Interviewer: The target is the sulfurtransferase TusB from Candidatus Hamiltonella defensa, with this sequence: MLYTLSRSPYRADCLALSHFLSKDDDLLFMQDGVIALLNKSYFFKCHELTNVFILEEDLMARGLQFFMPKEARRINYQDFVQLTIKHKQHIAW

The binder is an antibody Fv that starts as: VH: QVQLVQSGAEVKKPGASVKVSCKASGYTSADDYMHWVRQAPGQGLEWMGYINLDDGSTKYNEKFKGKATMTSDTSASTAYMELSSLRSDDTAVYYCARDVSTSAGIMHYWGQGTTVTVSS VL: DIVMTQSPSTLSASVGDRVTITCKASQSIAKFLAWYQQKPGKAPKLLISDASKLQSGVPSRFSGSGSGTEFTLTISSLQPDDFATYFCQQYLKPPLTFGQGTKLEIK

Backbone model:
Amino acid sequence: MLYTLSRSPYRADCLALSHFLSKDDDLLFMQDGVIALLNKSYFFKCHELTNVFILEEDLMARGLQFFMPKEARRINYQDFVQLTIKHKQHIAW
Amino acid sequence: QVQLVQSGAEVKKPGASVKVSCKASGYTSADDYMHWVRQAPGQGLEWMGYINLDDGSTKYNEKFKGKATMTSDTSASTAYMELSSLRSDDTAVYYCARDVSTSAGIMHYWGQGTTVTVSS
Amino acid sequence: DIVMTQSPSTLSASVGDRVTITCKASQSIAKFLAWYQQKPGKAPKLLISDASKLQSGVPSRFSGSGSGTEFTLTISSLQPDDFATYFCQQYLKPPLTFGQGTKLEIK
């Protein structure tokens, strides 16, 4: 399953999302969703459960590139397309 | 520029333990990762794990869980890797490698290696 | 675990040759691939990250390409200093894994 989080943690229930993750899932933070990864505890909870990706264009646009957990994998739009091909089911959180 | 200097070569008997040190000098960041990589004689490279130098948290390759223990001393700018219950097939060169990237897993700076020889 | 397979295991070439080393991943690793050079008795040296990003101080004759499962390292004009063993390494997820190495021998 590919999960995409595009809304800030103050507008989306990011804690609820972590309860649905499994190790075969990929979790992509994009748009304002990248702000959720400033919370290191939340990141490590997700990272233990699944593969965590960040859309690099959205980090750069927000000036956050130096504040993200190093374990999160930074991807561009071309890489994002590959994630959508890899998974049969996608959920926009 | 970061320089990593490892402790000297060790000769050990089966059943002993060894603790390899890796001291960093030059410009370093507290949130860097230190990897440990082994290379058996005539073999390729094998990742053993990393330690987050900021908070001391570790990730081990499952193959080395229970064999290797990684620690750090931030005040001494030194990382350690201890191997327990040594066997002859633990004979290898052990490298520390410092990860300074924004995305963990890239080994930018390497120590010179520490040869550990285990023989009866 | 993600298995990285390099080919060829040994490559013999002459100074000035264009050489290509390939690396295949057992599953997609997107762009999360690094290349290292190791000379006898020395530690590995990082050449390329993100499949194609050349590291500072690495000569421009080195280049990397690929994404997903297939990657290449190319030396456009082989120099005597390039005699070494080359390793690819994936960093999509732990355990981090290396290819078995390619020994480049200069004739």

Where on the target does it sit?

Designer: Over a loop carrying Lys70 and Glu71, strand residues Phe53, Arg73 and Ile75, and a helix carrying Asp79. Every structure and outcome here is computed, and none is measured. Binder residues are marked HC or LC for heavy or light chain, numbered sequentially along each; unmarked residues are the target's.

Interviewer: The backbone of HC Ala104, in CDR-H3, hydrogen-bonds to Lys70 and Arg73. Where is HC Ala104Lys predicted to land relative to the starting design?

Designer: Far below it, so the start remains our reference, the best design so far. No reliable binding arrangement emerges. A long, positive side chain probably fits poorly beside the positive Lys70 and Arg73.

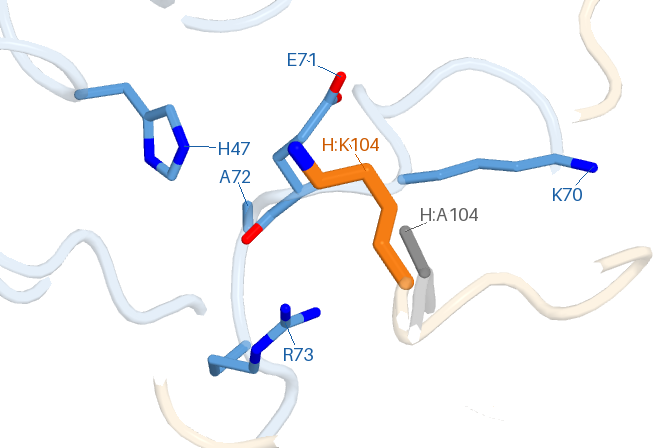
HC Ala104Lys is laid onto the starting pose near Lys70, Glu71 and Arg73, with the old side chain gray, the new one orange and target residues blue. Throughout, dashed lines are the polar contacts of just the one model drawn; the text follows the consensus of the predictions, so the two can differ.

Interviewer: HC Tyr33, in CDR-H1, rests against Lys70 and Glu71 and hydrogen-bonds to the latter. Would HC Tyr33His bind less well than the reference?

Designer: No, it is predicted to bind better and becomes the reference. Histidine keeps those contacts, while the salt bridge to Lys70 passes from HC Asp31 to HC Asp99, which adds a backbone hydrogen bond. The smaller ring may let the lysine settle differently.

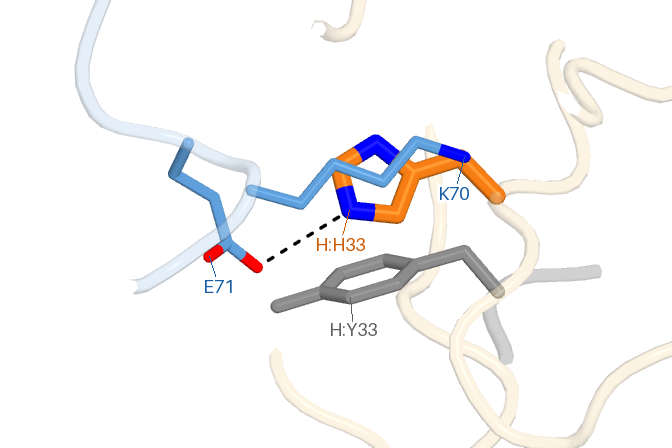
HC Tyr33His is shown with Lys70 and Glu71.

Interviewer: HC His33 now holds those contacts, and LC Ala30, in CDR-L1, lies against Asp79. Does HC His33Tyr/LC Ala30Ile weaken the interaction?

Designer: No, the modelled interaction tightens, and this becomes the reference. Tyrosine returns, the Lys70 salt bridge goes back to HC Asp31, and isoleucine reaches Phe53 as well as Asp79. Only LC Ala30Ile now differs from the start, so it accounts for the gain over that design, probably by covering more hydrophobic surface.

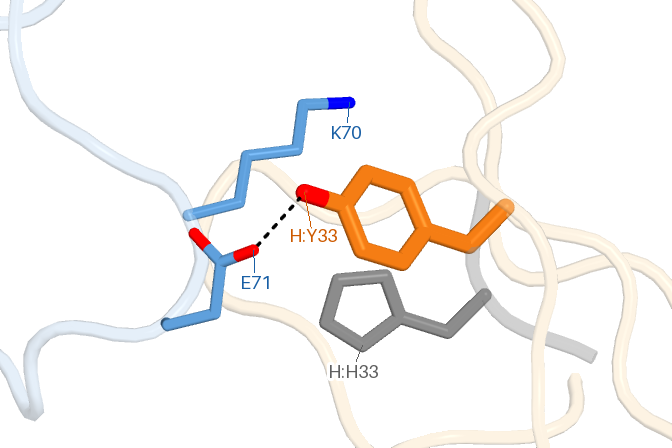
HC His33Tyr is shown with Lys70 and Glu71.

Interviewer: HC Ser103 hydrogen-bonds to Arg73 and the backbone of Ala72. True or false: HC Ser103Thr would cost some binding.

Designer: False; predicted binding is retained, and the reference stays. Threonine loses those bonds and only brushes Lys70, Ala72, Arg73 and Arg74, suggesting that the serine's bonds are dispensable.

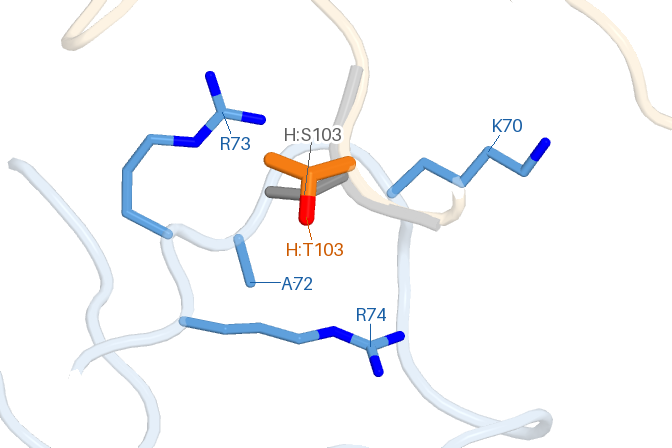
HC Ser103Thr appears beside Lys70, Ala72, Arg73 and Arg74.

Interviewer: HC Asp31 pairs with Lys70, HC Tyr33 contacts Lys70 and Glu71, and HC Ser103 bonds to Ala72 and Arg73. Does HC Asp31Gln/Tyr33Asp/Ser103Arg strengthen the binder's hold?

Designer: No, computed binding gets far weaker. The new aspartate forms a salt bridge with Lys70 and the arginine one with Glu56, but glutamine only grazes Lys70, and the aspartate sits near the like charge of Glu71. Repulsion and lost ring packing may outweigh the new bridges.

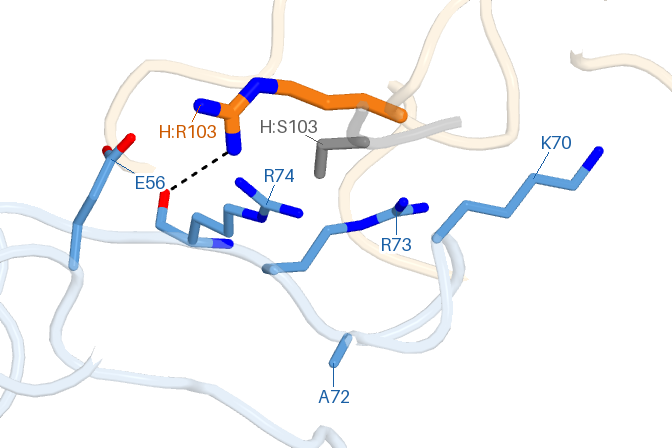
HC Ser103Arg is drawn with Glu56, Ala72, Arg73 and Arg74.

Interviewer: HC Ser103 still has its hydrogen bonds, while HC Leu53 and LC Leu96 make no lasting target contact. With HC Leu53Pro/HC Ser103Thr/LC Leu96Phe, would the complex be more or less stable?

Designer: More stable, by prediction, and all three enter the reference. Threonine packs against Arg73, phenylalanine skims it, and proline stays off the target. HC Tyr50 gains a hydrogen bond to Glu71, while HC Asp31 loses its salt bridge. Threonine alone was neutral, so the others or the combination may help by shaping the loops.

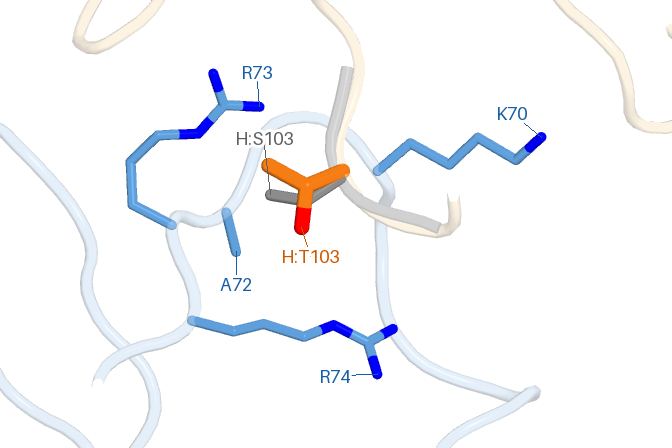
HC Ser103Thr is shown among Lys70, Ala72, Arg73 and Arg74.

Interviewer: So HC Tyr50 bonds to Glu71 and LC Phe96 skims Arg73. Where does HC Tyr50Lys/LC Phe96Asp land relative to the reference?

Designer: Far below it in the predictions. Neither new residue keeps a steady target contact, and HC Tyr33 stops packing against Lys70. The charges look complementary to Glu71 and Arg73, but the rings they replace may be supporting the binding surface.

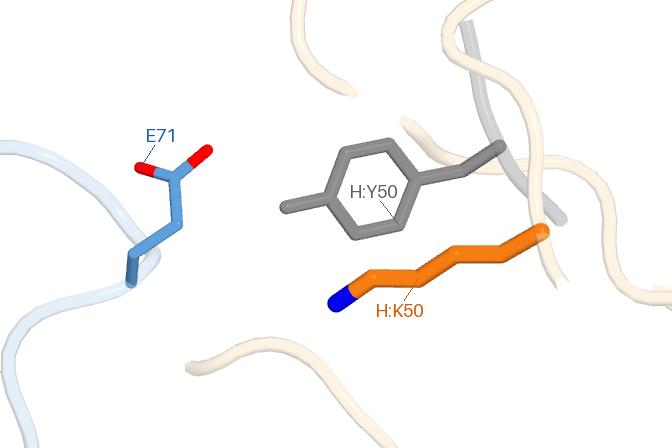
HC Tyr50Lys is shown with Glu71.

Interviewer: HC Asp32 lightly touches Lys70, the LC Tyr91 backbone bonds to Arg73, and LC Lys93 grazes Asn51. Would HC Asp32Asn/LC Tyr91His/LC Lys93Arg bind less well?

Designer: Yes, it is expected to bind less well. Those contacts survive, the arginine also brushes Arg73, and HC Thr103 shifts from Arg73 to Arg74. The contacts don't explain the loss.

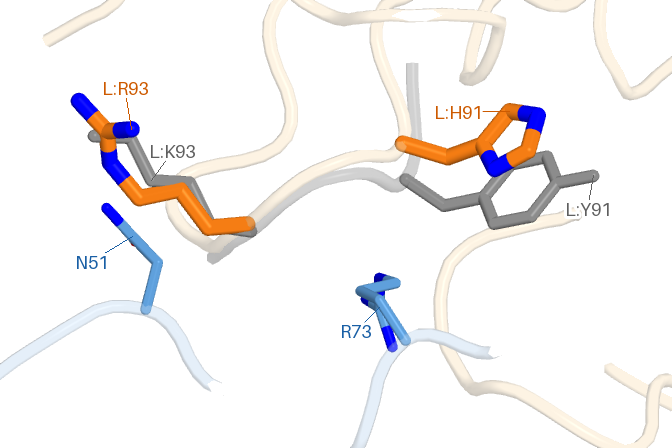
LC Tyr91His/Lys93Arg appears with Asn51 and Arg73.

Interviewer: HC Thr102 brushes Gln65, Phe66, Lys70 and Arg74. LC Lys31 forms a salt bridge with Asp79 and bonds to the Arg74 backbone. Does HC Thr102Asp/LC Lys31Leu weaken the interaction?

Designer: Yes, it weakens the modelled interaction. Aspartate packs against Arg74 and leucine against Asp79, but the lysine's polar bonds are gone, as is the HC Tyr50 bond to Glu71. Leaving Asp79 without its positive partner is a plausible cause, though neither mutation is isolated.

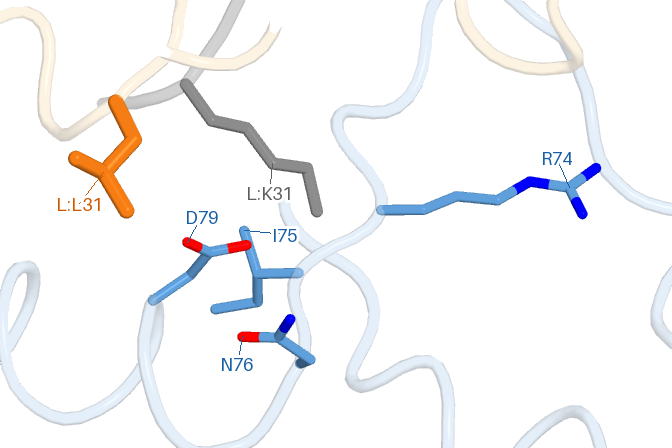
LC Lys31Leu is drawn with Arg74, Ile75, Asn76 and Asp79.

Interviewer: HC Ala104 bonds to Lys70 and Arg73, LC Ile30 lies against Phe53, Asp79 and Leu83, and LC Lys31 pairs with Asp79. True or false: HC Ala104Glu/LC Ile30Lys/LC Lys31Trp would cost binding.

Designer: True, the predicted loss is large, and the binder can't be placed with confidence. Adding charge at packed positions while removing a salt bridge probably disturbs both chains' contacts.

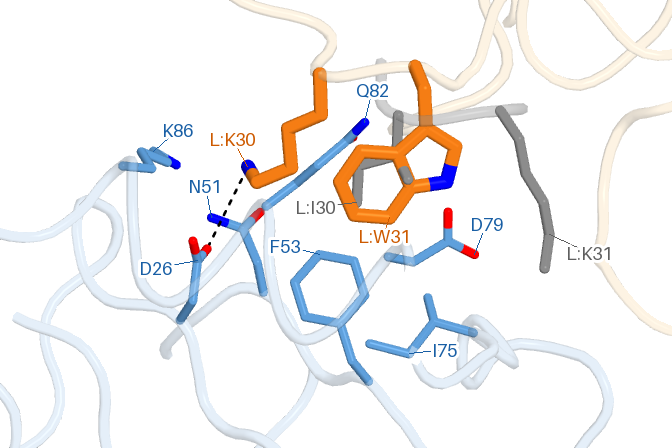
LC Ile30Lys/Lys31Trp is shown near Phe53, Ile75 and Asp79.

Interviewer: LC Leu92, in CDR-L3, leans on Phe53. Does LC Leu92Asn strengthen the hold?

Designer: No, computed binding stays roughly where it was, and the reference keeps leucine. Asparagine makes a backbone hydrogen bond to Asn51 instead, LC Ser28 reaches Lys86, and LC Lys93 bonds to the Lys23 backbone. These may offset losing the Phe53 packing and the HC Tyr50 bond.

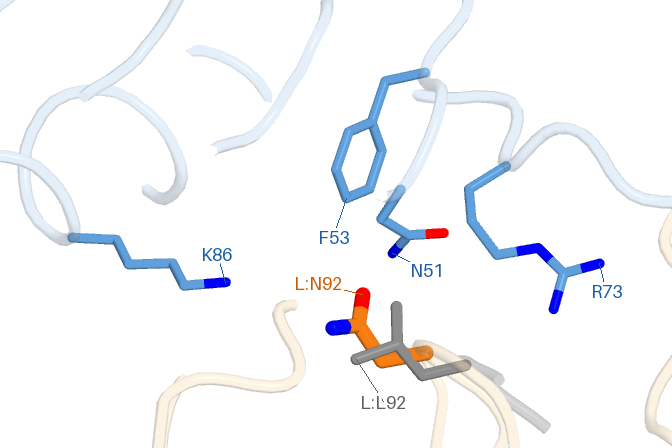
LC Leu92Asn appears with Asn51, Phe53, Arg73 and Lys86.

Interviewer: HC Asp99 only just reaches Lys70. With HC Asp99Trp, would the complex be more or less stable?

Designer: Far less stable, as modelled. Tryptophan packs against Lys70, but HC Tyr33 loses its packing there, HC Ser101 its backbone bond to that lysine, and HC Tyr50 its bond to Glu71. The bulky ring seems to displace its neighbours.

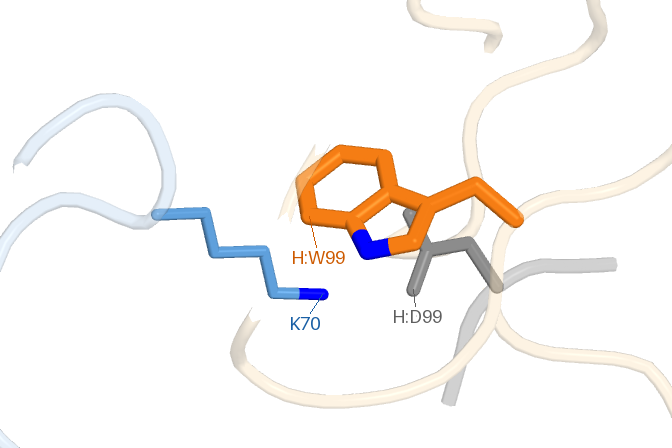
HC Asp99Trp is shown with Lys70.

Interviewer: HC Ala104 sits against Lys70, bonding to it and Arg73, and LC Lys31 holds Asp79 and Arg74. Where does HC Ala104Trp/LC Lys31Gln land?

Designer: Below the reference, by prediction. Tryptophan spreads over Lys70, Glu71 and Arg73 but loses the backbone-to-backbone bond with Lys70, and glutamine scarcely reaches Asp79. Either could be responsible; the added packing apparently can't repay the lost polar contacts.

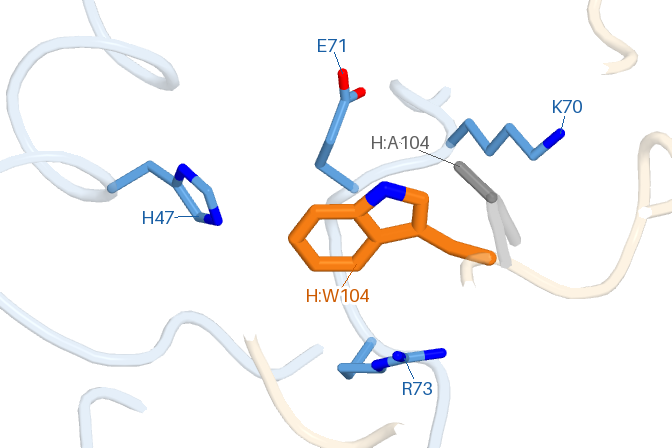
HC Ala104Trp is drawn with His47, Lys70, Glu71 and Arg73.

Interviewer: HC Thr102 touches the target lightly, LC Ile30 covers Phe53, Asp79 and Leu83, and LC Phe32 lies against Arg73 and Ile75. Would HC Thr102Glu/LC Ile30Met/LC Phe32Gln bind less well?

Designer: Yes, far less well in the predictions. Glutamate gains a salt bridge with Arg74 and methionine keeps isoleucine's partners, but glutamine merely grazes Arg74, and LC Lys31 loses its polar bonds. Removing the ring is my suspect, though this variant doesn't isolate it.

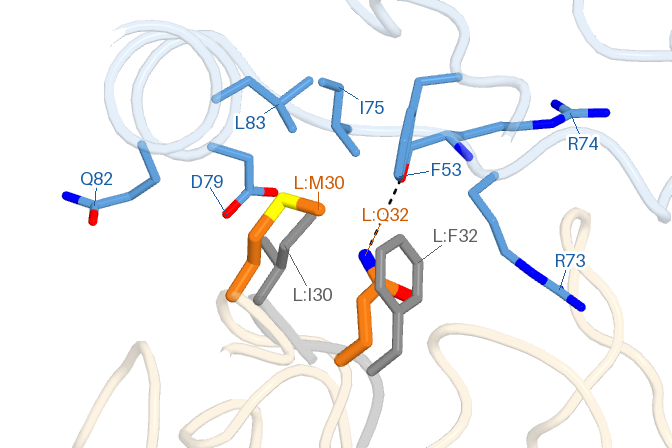
LC Ile30Met/Phe32Gln appears near Phe53, Arg73, Ile75, Asp79 and Leu83.

Interviewer: Does LC Phe32Arg alone, replacing that ring on Arg73 and Ile75, weaken the interaction?

Designer: Yes, it greatly weakens the predicted interaction, leaving no dependable pose. Arginine would put positive charge beside Arg73. Together with the glutamine variant, this suggests the spot favors a nonpolar ring.

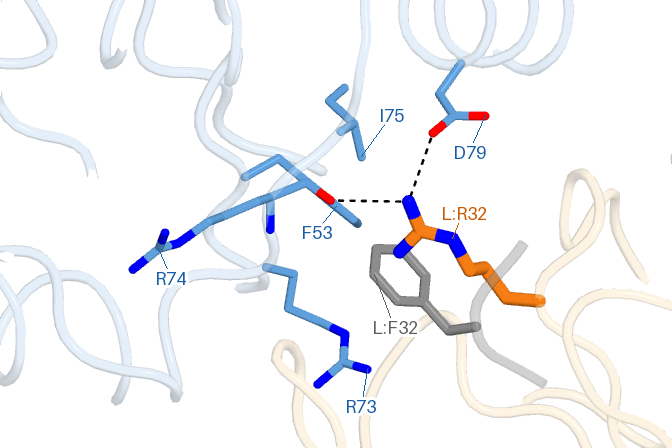
LC Phe32Arg is shown with Arg73, Arg74 and Ile75.

Interviewer: HC Ala30 has no lasting target contact. True or false: HC Ala30Ser would cost binding.

Designer: False; binding is expected to be retained, and the reference is unchanged. Serine also stays clear of the target, which probably explains why this small change matters little.

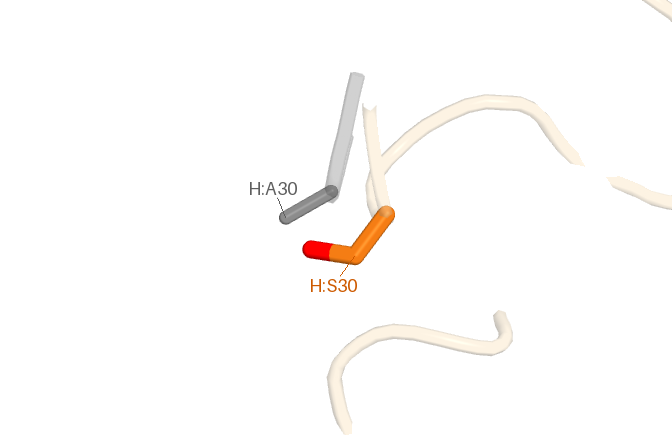
HC Ala30Ser is shown with no target residue close enough to draw.

Interviewer: Which design comes out best overall?

Designer: The one carrying HC Leu53Pro/Ser103Thr and LC Ala30Ile/Leu96Phe. It is predicted to bind far better than the start, with moderate confidence in its interface. Its sequence is: VH: QVQLVQSGAEVKKPGASVKVSCKASGYTSADDYMHWVRQAPGQGLEWMGYINPDDGSTKYNEKFKGKATMTSDTSASTAYMELSSLRSDDTAVYYCARDVSTTAGIMHYWGQGTTVTVSS VL: DIVMTQSPSTLSASVGDRVTITCKASQSIIKFLAWYQQKPGKAPKLLISDASKLQSGVPSRFSGSGSGTEFTLTISSLQPDDFATYFCQQYLKPPFTFGQGTKLEIK

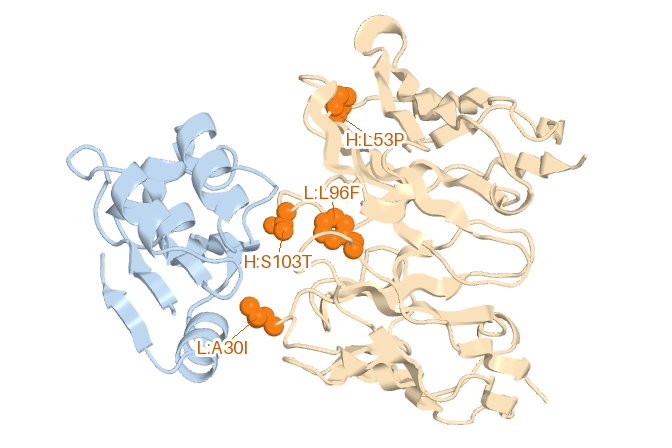
The whole final complex shows the target in pale blue and the binder in pale orange, with side chains that differ from the start as orange spheres.

Interviewer: What does this target want from a binder?

Designer: The predictions favor a heavy chain that fits closely around Lys70, bonding to it through the backbones of HC Asp31, HC Ser101 and a small HC Ala104. They favor rings that can hydrogen-bond to Glu71: tyrosine or histidine at HC 33, and tyrosine at HC 50. Arg73 is met by the LC Tyr91 backbone and a small serine or threonine at HC 103.

On the light chain, they favor hydrophobic LC Ile30 against Phe53 and Leu83, positive LC Lys31 opposite Asp79, and aromatic LC Phe32 over Arg73 and Ile75, while LC 92 accepts leucine or asparagine. HC Pro53 and LC Phe96 are supported only as part of a combination, and the preferences at HC 50 and LC 31 also rest on grouped mutations.

They disfavor bulk at HC 99, large or charged residues at HC 104, and trading interface rings for charges, even where a new salt bridge looks within reach.